The target is a DUF86 domain-containing protein from bacteria, and the sequence may be one domain of it.

Target sequence: MDRRLQNLENNIAELRELKAGYSFSDIKRDKKKEWALRYGLLESIQIVIDLSCHLAVHQNLGNAETYSECIQLLGKFDIINQELEDRLVGMAGLRNILVHEYVAVDVERLVEFLDHLDDFTAFANAVSEKFSE

The binder is a nanobody, a single antibody domain whose three loops (CDR1, CDR2 and CDR3) usually do most of the binding.

Starting binder sequence: QVQLVESGGGLVQAGGSLRLSCAASGYISGFLLMGWYRQAPGKERELVAGILVRIGITYYADSVKGRFTISRDNAKNTVYLQMNSLKPEDTAVYYCAASNDDLENADYWGQGTQVTVSS

This is the structural model for those sequences.
């Protein structure tokens, strides 16, 4: 298994444990849990971007000038379906704002985003077939 | 051609509220990011709030967190900024911006709307 895919699966497992173990109020009042949520999401999104751009180049899918374009190429060639592409492209935007230290992402929206962790699993499944070939 | 038109600015007493609107000529879900910037006289333009239009996640500058709320209405093709507990330091021209990737270099800007908060 590609090491980036393994890291993604491990990160998602940790985020699922965070979701299962704590309420929104628990996360909101505990800075360490908020840090774990932010970093876990940031790293997971970065892995999606890295794998997407890697596949776009390695399979000659086209030129991508932005991170979101890497993901769009995977959708264009049906490596991921259009609904998943739309959400993953939105995640590239989230990665950009999470690295800015002077902005505050709404913690409620990040906690709600834990309801969408299956998107990362669907991505990992879709691209793992490409690494098996 | 996409155009962004702001409205809702004006003069308000400290502690008061205003709601800004940004109407877009195209569908707002066609962007990755939309947001509000402000610029006070003699200062650099600064981010106020943003929304990831595809996934609905909002973010705020520390100076406005808890007082301002960004939202969107897809049916009206409009983004809103609800500004509560206004302070004199919130006085600025407020600009709507939209980007396909990076808000710091937004592809589209509105004309700006003046917000003045008197003490």
């Amino acid at each position: 298994m590609d090491r980036r895919l393994q890291n993604l699966e491990n990160n998602i497992a940790e985020l699922r444990e965070l979701k299962a173990g704590y309420s929104f109020s628990d996360i909101k009042r505990d800075k360490k849990k908020e840090w774990a949520l932010r970093y876990g999401l940031l790293e997971s999104i970065q892995i999606v971007i890295d794998l997407s751009c890697h596949l776009a180049v390695h399979q000659n899918l086209g030129n991508a000038e932005t991170y979101s374009e890497c993901i769009q190429l995977l959708g264009k060639f049906d490596i991921i379906n259009q609904e998943l592409e739309d959400r993953l492209v939105g995640m590239a935007g989230l990665r950009n704002i999470l690295v800015h230290e002077y902005v505050a992402v709404d913690v409620e929206r990040l906690v709600e985003f834990l309801d969408h962790l299956d998107d990362f699993t669907a991505f990992a499944n879709a691209v793992s077939e490409k690494f098996s070939e | 051609q996409v155009q962004l038109v702001e409205s809702g600015g004006g003069l308000v007493q400290a502690g008061g509220s205003l709601r800004l609107s940004c109407a877009a000529s195209g569908y707002i879900s066609g962007f990755l990011l939309m947001g509000w910037y402000r610029q006070a006289p003699g200062k650099e333009r600064e981010l106020v709030a943003g929304i990831l239009v595809r996934i609905g996640i909002t973010y705020y500058a520390d100076s406005v967190k808890g007082r301002f709320t960004i939202s969107r209405d897809n049916a009206k093709n409009t983004v809103y900024l609800q500004m509560n507990s206004l302070k004199p330091e919130d006085t600025a021209v407020y600009y709507c911006a939209a980007s396909n990737d990076d808000l710091e270099n937004a592809d589209y800007w509105g004309q700006g709307t003046q917000v003045t908060v008197s003490s």

Residues are numbered sequentially along each chain, not by an antibody scheme. Everything here described as binding, structures and outcomes alike, was computed; nothing was measured.

The site combined a helical surface with a neighbouring loop. On the helices, the starting binder met Val89, Gly90, Gly93, Leu94 and Ile97, a largely nonpolar strip with two glycines, where large side chains have little room to spare. Asp86 added a negative charge at one edge, and Arg109 and Phe113 lay on another helix. The loop supplied Val103, Ala104 and Val105. From the binder, CDR2 covered much of the strip, CDR1 contributed Leu32, and CDR3 reached Thr66 and Asn96. Tyr59 and Tyr60, at the end of CDR2 and just beyond it, met the target's loop, as did the framework residue Leu47.

Each step below altered the parent sequence, meaning the best design reached by that point. Replacements predicted to improve it were carried forward; all others were set aside.

## Step 1: Leu52Val and Ile55Leu

Both replacements were in CDR2 and exchanged one aliphatic side chain for another. In the parent sequence, Leu52 lay against the target's Gly93, Leu94 and Ile97, while Ile55 touched only Gly90.

Introducing Leu52Val and Ile55Leu into the binder raised its predicted affinity for the target by a large margin, and both were carried forward. Val52 kept Gly93 and Ile97 but gave up Leu94. Leu55 kept Gly90 and added Met91 and Leu94. A plausible reading is that the pair shared the nonpolar surface better, though the step does not separate their effects.

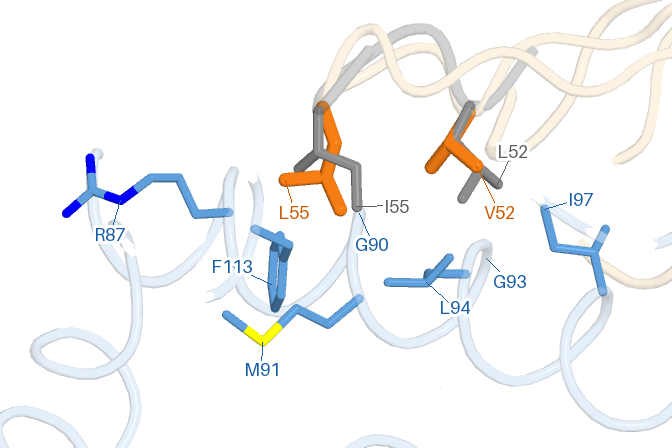
Leu52Val and Ile55Leu beside target residues Gly90, Met91, Gly93, Leu94 and Ile97, with the old side chains in gray, the new ones in orange and the target in blue. The close-ups each come from a single predicted structure, whose polar contacts are dashed; the description keeps to bonds found in a majority of the models.

## Step 2: Thr58Ala and Tyr59Glu

These neighbours sat at the end of CDR2. Thr58 made only slight contact with the target's Val105 and Arg109. Tyr59 was far more engaged, lying against Ile97, Val103 and Val105.

Consider Thr58Ala with Tyr59Glu. Relative to the parent sequence, the predicted affinity of this binder for the target was lowered, and by a lot, so neither was kept. Glu59 gained a hydrogen bond to His100 and still touched Ile97 and Val103, but lost Val105. Ala58 made only marginal contacts. The likely problem was a negative charge placed among nonpolar residues, which one hydrogen bond did not offset.

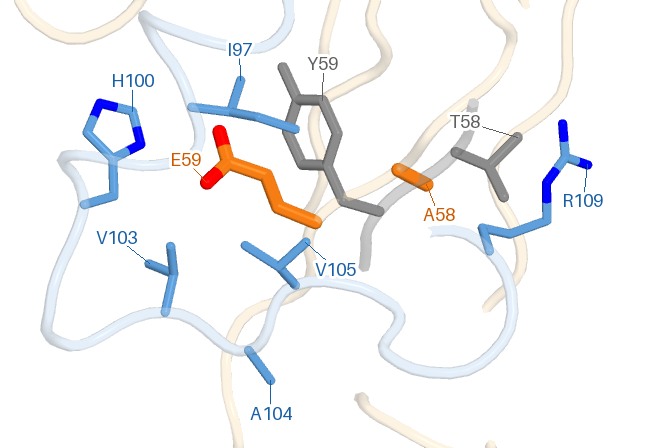
Thr58Ala and Tyr59Glu near target residues Ile97, His100, Val103, Ala104 and Val105.

## Step 3: Leu32Trp and Leu55Trp

Here two leucines, one in CDR1 and one in CDR2, gave way to the largest aromatic side chain. Leu32 had rested on the target's Ser68, Val89 and Gly93, and Leu55 on Gly90, Met91 and Leu94.

The Leu32Trp/Leu55Trp variant was a drop: it was predicted to bind the target far worse. The parent sequence stood. The model gave no reliable placement for the altered binder, so its new contacts cannot be described. Two much larger side chains may simply have been too bulky for this surface, but which one mattered more is unknown.

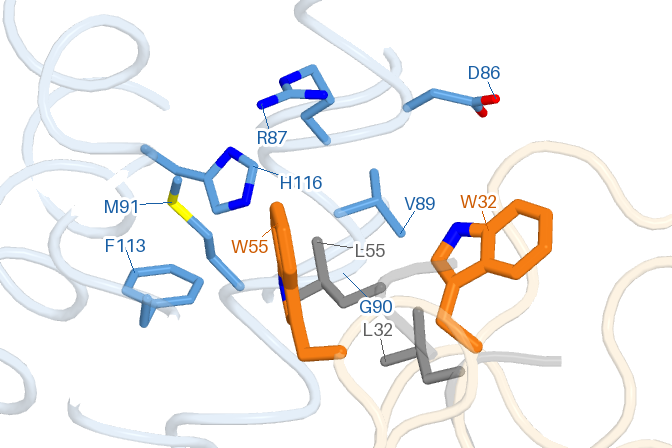
Leu32Trp and Leu55Trp at the helical surface around target residues Val89, Gly90 and Met91.

## Step 4: Leu55Gln and Tyr59Trp

Leu55 was changed again, this time to a polar side chain, together with Tyr59. Leu55 still covered Gly90, Met91 and Leu94 on the target, and Tyr59 still lay against Ile97, Val103 and Val105.

Introducing Leu55Gln and Tyr59Trp into the binder lowered its predicted affinity for the target greatly, and both were dropped. Once more the model offered no dependable pose. Gln55 would have set a polar group against a mainly nonpolar patch, a reasonable suspect, but Trp59 changed at the same time and may share the blame.

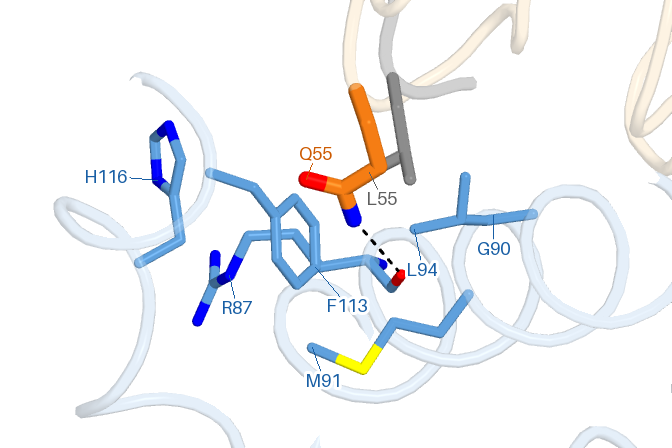
Leu55Gln beside target residues Gly90, Met91 and Leu94.

## Step 5: Leu33Asn and Asp101Gln

One replacement was in CDR1 and the other in CDR3. Leu33 lay against the target's Gly93 and Ile97. Asp101 hydrogen-bonded to Asn96 through both its backbone and its side chain.

Consider Leu33Asn with Asp101Gln. Relative to the parent sequence, the predicted affinity of this binder for the target was raised, and both replacements were carried forward. The side chain of Asn33 hydrogen-bonded to the backbone of Gly93 and to Asn96, while still touching Gly93. Gln101 kept its backbone hydrogen bond to Asn96, and its side chain now bonded to the backbone of Tyr67 and lay against that residue. The gain probably reflects polar side chains meeting polar partners, but it belongs to the pair.

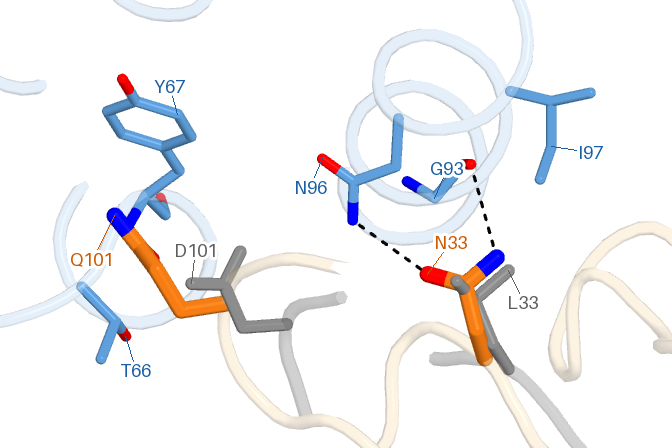
Leu33Asn and Asp101Gln with target residues Tyr67, Gly93 and Asn96.

## Step 6: Tyr59Trp and Asp102Trp

Tyr59Trp returned with a different partner. In the current parent sequence, Tyr59 touched the target's Ile97 and Val103, and Asp102 in CDR3 only grazed Asn96.

The Tyr59Trp/Asp102Trp variant was a drop, predicted to bind the target far worse, and the parent sequence was unchanged. Trp59 held Ile97 and met Val105 but lost Val103. Trp102 gained firmer contact with Asn96. Elsewhere, Asn33 lost its hydrogen bond to Asn96, and Arg54 no longer lay against Gly90. These modest shifts do not fully explain so large a fall.

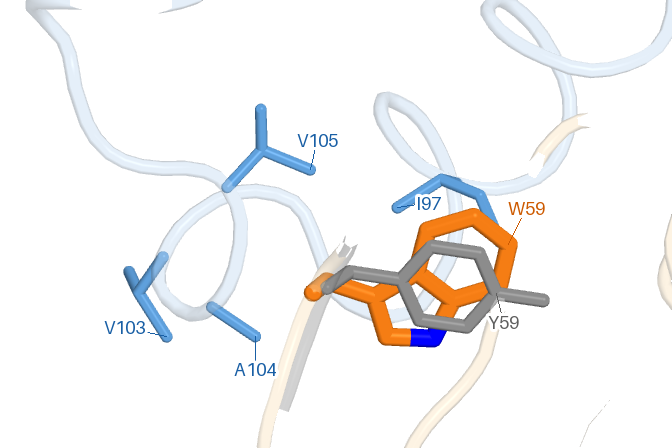
Tyr59Trp near target residues Ile97, Val103 and Val105.

## Step 7: Phe31Ile and Thr58Pro

Phe31, in CDR1, had no steady contact with the target. Thr58, in CDR2, brushed Val105.

Introducing Phe31Ile and Thr58Pro into the binder raised its predicted affinity for the target, and both were carried forward. Ile31 still had no steady contact. Pro58 now lay against Arg109, and Tyr60 regained a backbone-to-backbone hydrogen bond with Ala104 that had been lost in the first step. The new contact at position 58 is the more visible change, but the step does not show how much each replacement contributed.

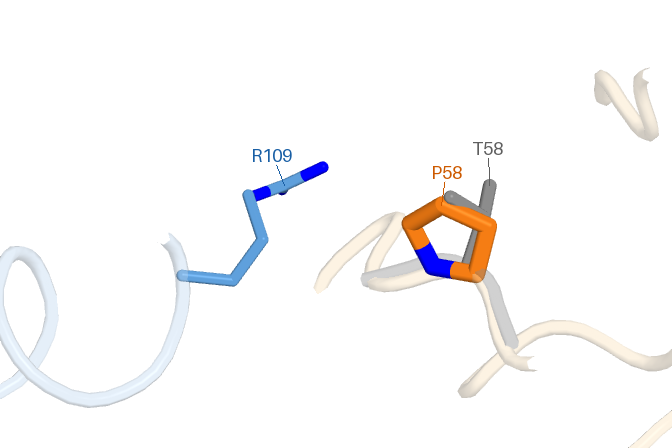
Thr58Pro beside target residue Arg109.

## Step 8: Gly30Tyr and Leu103Arg

Gly30, in CDR1, came only marginally near the target's Ser68 and Gln72. Leu103, in CDR3, lay against Asn96 and His100.

Consider Gly30Tyr with Leu103Arg. Relative to the parent sequence, the predicted affinity of this binder for the target was lowered, and the pair was set aside. Tyr30 reached no further than a light touch on Gln72, and Arg103 retained only a weak contact with His100. The side-chain hydrogen bonds from Asn33 to Asn96 and from Gln101 to the backbone of Tyr67 also disappeared. Placing a positive charge at position 103 may have been unfavorable, though Tyr30 could have contributed.

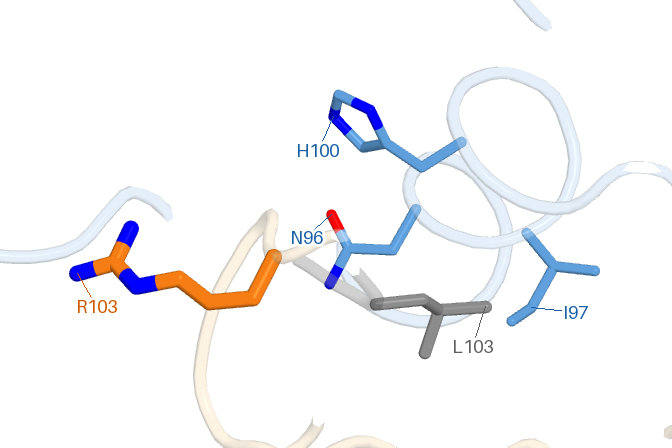
Leu103Arg near target residues Asn96, Ile97 and His100.

## Step 9: Asn100Arg and Asn105Thr

Both positions were in CDR3. Asn100 lightly touched the target's Thr66 and Ser68; Asn105 had no steady contact.

The Asn100Arg/Asn105Thr variant brought no gain and no loss: its predicted binding was about the same, so the parent sequence was retained. Arg100 formed salt bridges with Glu65 and Glu69 and lay against Thr66, while Thr105 still touched nothing steadily. Opposite charges make the new contacts sensible, yet they brought no predicted advantage. Charged groups give up favorable contact with water when they pair, which may have cancelled the benefit.

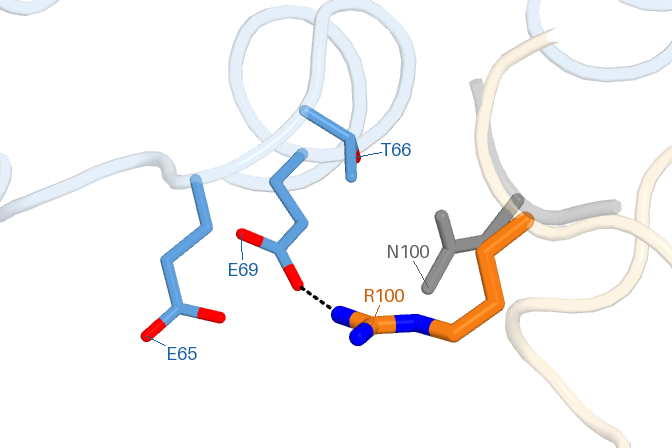
Asn100Arg with target residues Glu65, Thr66 and Glu69.

## Step 10: Ser29Gly and Leu32Gln

Both replacements were in CDR1. Ser29 made slight contact with the target's Gln72. Leu32 was better placed, covering Val89, Ala92 and Gly93.

Introducing Ser29Gly and Leu32Gln into the binder lowered its predicted affinity for the target by a wide margin, and neither was kept. Gly29 had no steady contact. Gln32 lay against Ser68 instead of the three residues Leu32 had covered, and Asn33 lost its hydrogen bond to Asn96. Swapping a nonpolar side chain for a polar one at position 32 is a likely source of the loss, though Ser29 had also changed.

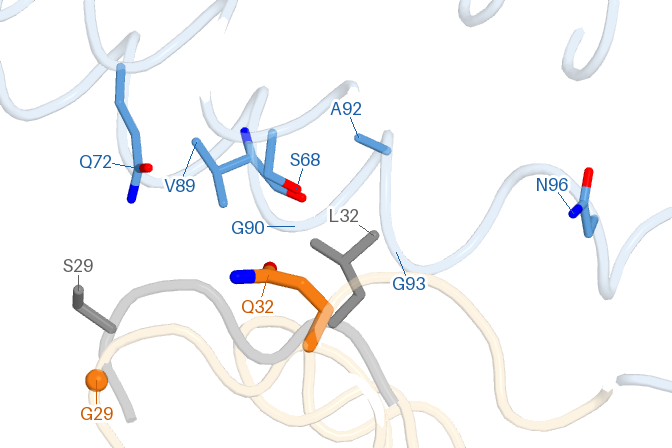
Ser29Gly and Leu32Gln near target residues Ser68, Gln72, Val89, Ala92 and Gly93.

## Step 11: Ser29Tyr and Pro58His

Ser29 still only grazed the target's Gln72, and Pro58 lay against Arg109.

Consider Ser29Tyr with Pro58His. Relative to the parent sequence, the predicted affinity of this binder for the target was lowered, and both replacements were dropped. Tyr29 settled against Gln72 and hydrogen-bonded to Glu85, but His58 lost Arg109 and kept only slight contact with Val105. The extra contacts at position 29 did not bring a net benefit; losing the proline's contact may be part of the reason.

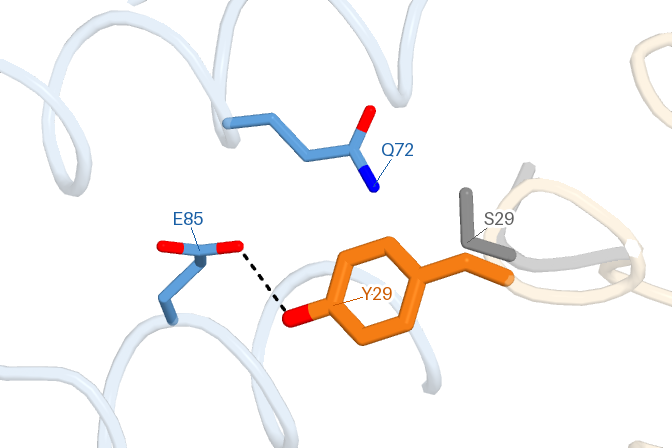
Ser29Tyr beside target residues Gln72 and Glu85.

## Step 12: Leu32Gln and Leu103Ile

Leu32Gln was tried again, now with a change in CDR3. Leu32 covered the target's Val89, Ala92 and Gly93, and Leu103 lay against Asn96 and His100.

The Leu32Gln/Leu103Ile variant was a drop, predicted to bind the target worse, and the parent sequence remained in place. Gln32 made only faint contact with Ser68 and Val89, and Ile103 only grazed Ile97. Asn33 again lost its hydrogen bond to Asn96, and Gln101 lost its side-chain bond to the backbone of Tyr67. Poorer nonpolar contact at position 32 fits the result, but Ile103 may also have mattered.

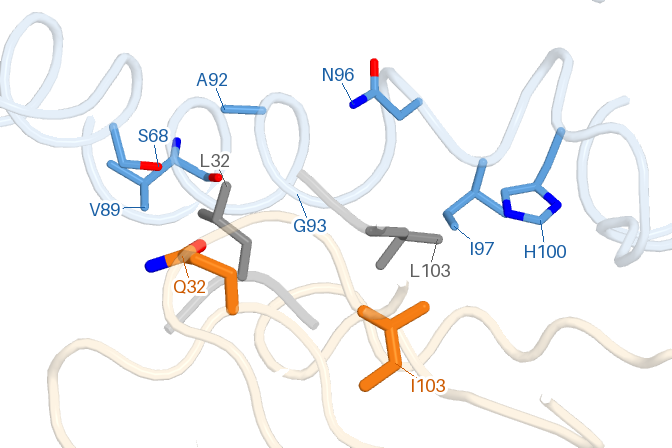
Leu32Gln and Leu103Ile near target residues Val89, Ala92, Gly93, Asn96 and His100.

## Step 13: Leu32Gln and Asn105Thr

The same CDR1 replacement was now joined by Asn105Thr. Leu32 had its usual contacts with the target's Val89, Ala92 and Gly93, while Asn105 had none that were steady.

Introducing Leu32Gln and Asn105Thr into the binder lowered its predicted affinity for the target greatly, and both were set aside. Gln32 barely met Ser68, Val89 and Gly93. Thr105 stayed out of steady contact, and it had also been present in the neutral ninth step. That points to Leu32Gln as the more likely cause, without proving it.

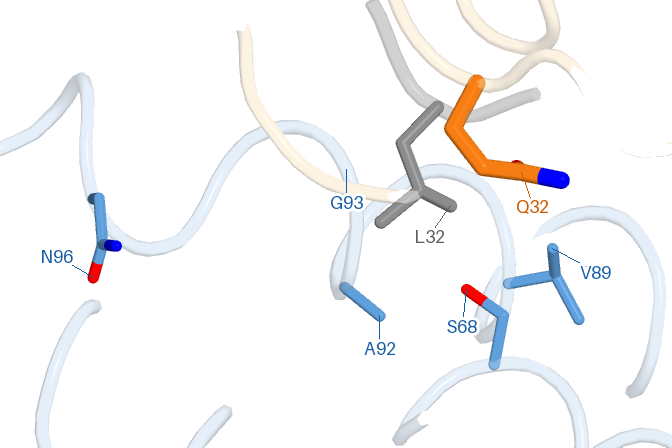
Leu32Gln beside target residues Ser68, Val89, Ala92 and Gly93.

## Step 14: Val52Tyr and Arg54Ile

Both positions were in CDR2. Val52 lay against the target's Gly90, Gly93, Leu94 and Ile97. Arg54 formed a salt bridge with Asp86 and also touched Val89 and Gly90.

Consider Val52Tyr with Arg54Ile. Relative to the parent sequence, the predicted affinity of this binder for the target was lowered, so the pair was not kept. The binder was also modelled in a different pose: Tyr52 met Met1, Leu5, Gln6 and Glu9, and Ile54 met Glu9, Ile12 and Ala13. The added bulk at 52 and the lost charge at 54 may both have disfavored the original site.

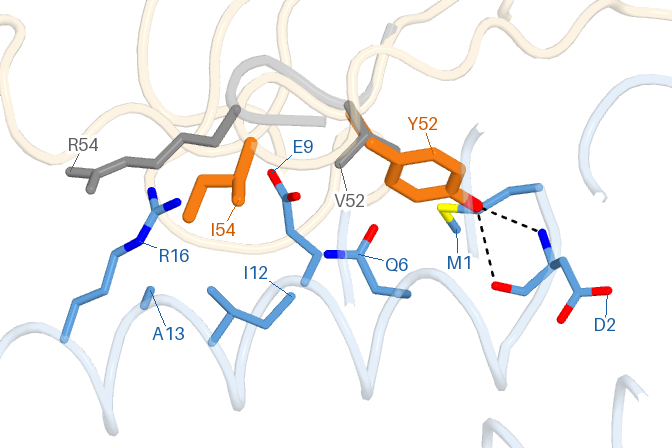
Val52Tyr and Arg54Ile in the new pose, with the old binder laid over it, near target residues Met1, Gln6, Glu9, Ile12 and Ala13.

## Step 15: Asn33Ser and Leu55Phe

Asn33 hydrogen-bonded through its side chain to the backbone of the target's Gly93 and to Asn96. Leu55 lay against Gly90 and Leu94.

The Asn33Ser/Leu55Phe variant was a drop, predicted to bind the target far worse, and the parent sequence held. Ser33 made no steady contact. Phe55 touched more residues than Leu55 had, namely Arg87, Gly90, Met91, Phe113 and His116, but Arg54 lost its salt bridge with Asp86 and came close to the like-charged Arg87. The lost polar contacts probably outweighed the new aromatic ones.

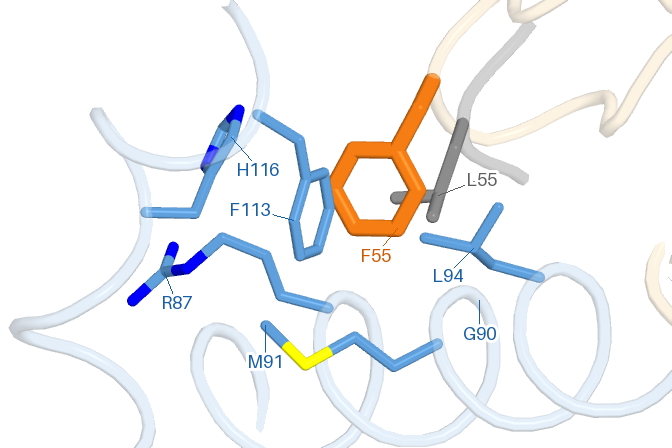
Leu55Phe near target residues Arg87, Gly90, Met91, Phe113 and His116.

## Step 16: Ile57Phe and Leu103Ser

Ile57, in CDR2, touched the target's Val105, and Leu103 lay against Asn96 and His100.

Introducing Ile57Phe and Leu103Ser into the binder kept its predicted affinity for the target about the same, and the parent sequence was retained. Phe57 spread over Leu94, Ile97, Val105, Arg109 and Leu110, whereas Ser103 barely met Asn96 and His100. A gain from the larger nonpolar side chain may have balanced a loss at position 103, but the pair cannot show this.

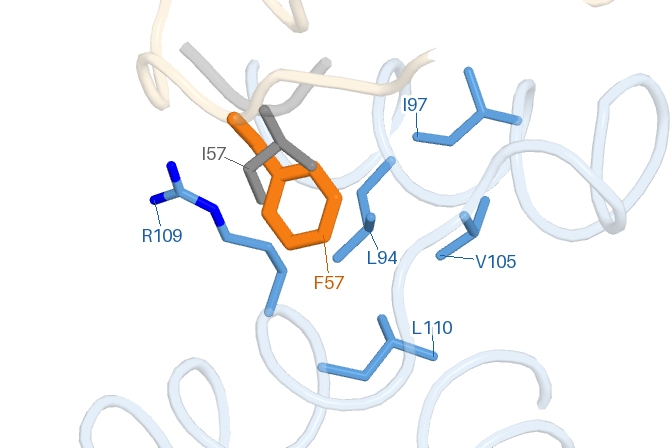
Ile57Phe beside target residues Leu94, Ile97, Val105, Arg109 and Leu110.

## Step 17: Asn33Phe and Arg54Trp

Two polar side chains were exchanged for large aromatic ones. Asn33 hydrogen-bonded to the backbone of Gly93 and to Asn96, and Arg54 paired with Asp86 while touching Val89 and Gly90.

Consider Asn33Phe with Arg54Trp. Relative to the parent sequence, the predicted affinity of this binder for the target was lowered severely, and neither replacement was kept. No trustworthy placement emerged, so there are no new contacts to compare. Neither aromatic side chain could replace the charge of Arg54 or the polar character of Asn33, which is a probable part of the cost.

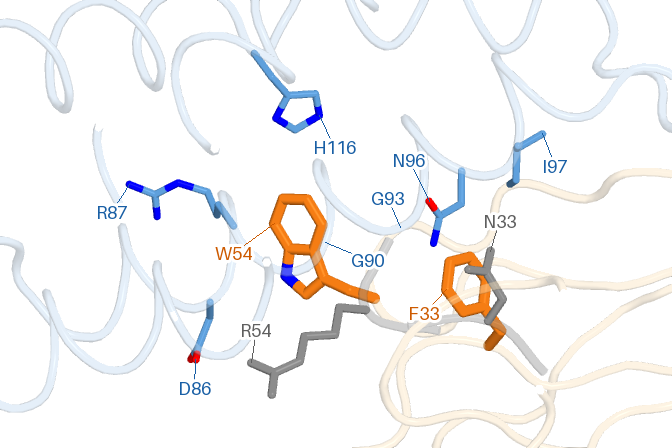
Asn33Phe and Arg54Trp near target residues Asp86, Gly90, Gly93 and Asn96.

## Step 18: Leu32Glu and Leu103Ile

Leu32 covered the target's Val89, Ala92 and Gly93, and Leu103 lay against Asn96 and His100.

The Leu32Glu/Leu103Ile variant was a drop, predicted to bind the target far worse, and it was set aside. Glu32 hydrogen-bonded to Ser68 and Asn96 and still touched Ala92 and Gly93, but lost Val89. Ile103 met Ile97 and His100. Asn33 lost both of its side-chain hydrogen bonds. A charged group on this partly nonpolar surface was probably costly, even with new hydrogen bonds.

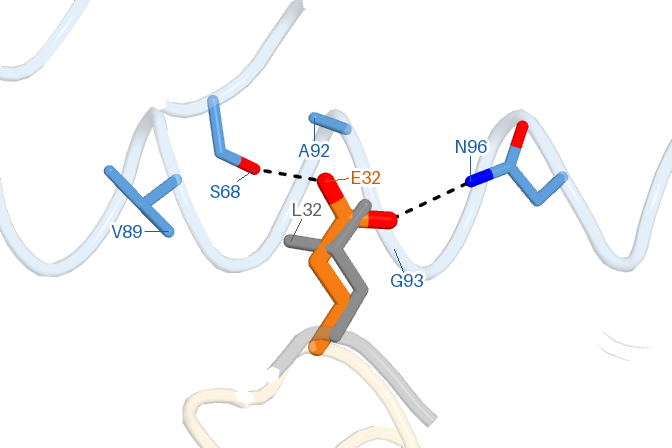
Leu32Glu near target residues Ser68, Val89, Ala92, Gly93 and Asn96.

## The resulting binder

The best design was the parent sequence left after the seventh step. It carries Phe31Ile, Leu33Asn, Leu52Val, Ile55Leu, Thr58Pro and Asp101Gln, and it was predicted to bind far better than the starting binder.

Final binder sequence: QVQLVESGGGLVQAGGSLRLSCAASGYISGILNMGWYRQAPGKERELVAGIVVRLGIPYYADSVKGRFTISRDNAKNTVYLQMNSLKPEDTAVYYCAASNQDLENADYWGQGTQVTVSS

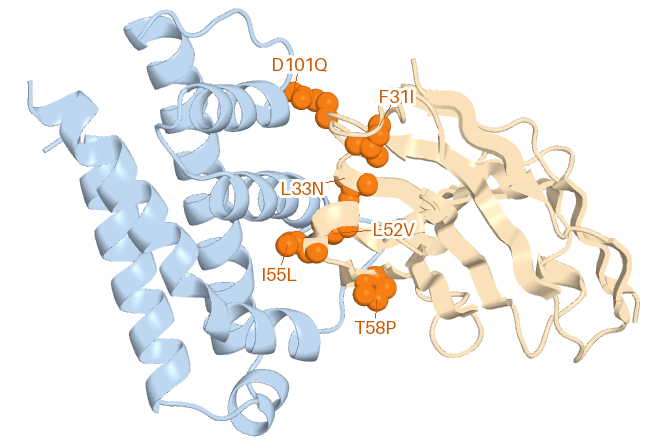
The whole final complex, with the target in pale blue, the binder in pale orange and the side chains that differ from the start as orange spheres.

## What this target wants from a binder

The predictions favor a compact nonpolar core against the helical strip. Leu32, Val52 and Leu55 supply it, covering Val89, Gly90, Gly93, Leu94 and Ile97. At position 32, Gln, Glu and Trp all appeared in losing pairs, with Gln doing so three times; at 55, Trp, Gln and Phe did the same. Medium-sized aliphatic side chains are therefore the safest choice at both. Val was favored at 52 as part of a pair, while Tyr there accompanied a change of pose.

Around that core, the predictions favor specific polar contacts: Asn33 with Gly93 and Asn96, Arg54 with Asp86, and Gln101 with Tyr67 and Asn96. Ser or Phe at 33, and Ile or Trp at 54, appeared only in losing pairs. At the loop, Tyr59 fits beside Ile97, Val103 and Val105, and neither Glu nor Trp was a successful substitute. Pro58 is favored for its contact with Arg109, though it arrived together with Ile31.

Positions 57 and 103 look more tolerant, since Phe57 with Ser103 was neutral, but Arg103 came with a loss. Because every step changed two residues, these preferences remain provisional.

The things to avoid are bulk against the glycines, charge or polarity in the nonpolar core, and replacements that disturb Asn33 or Arg54. Nor should contacts simply be counted: Arg100, Tyr29, Glu32 and Phe55 all gained some, yet none of their variants was predicted to improve binding.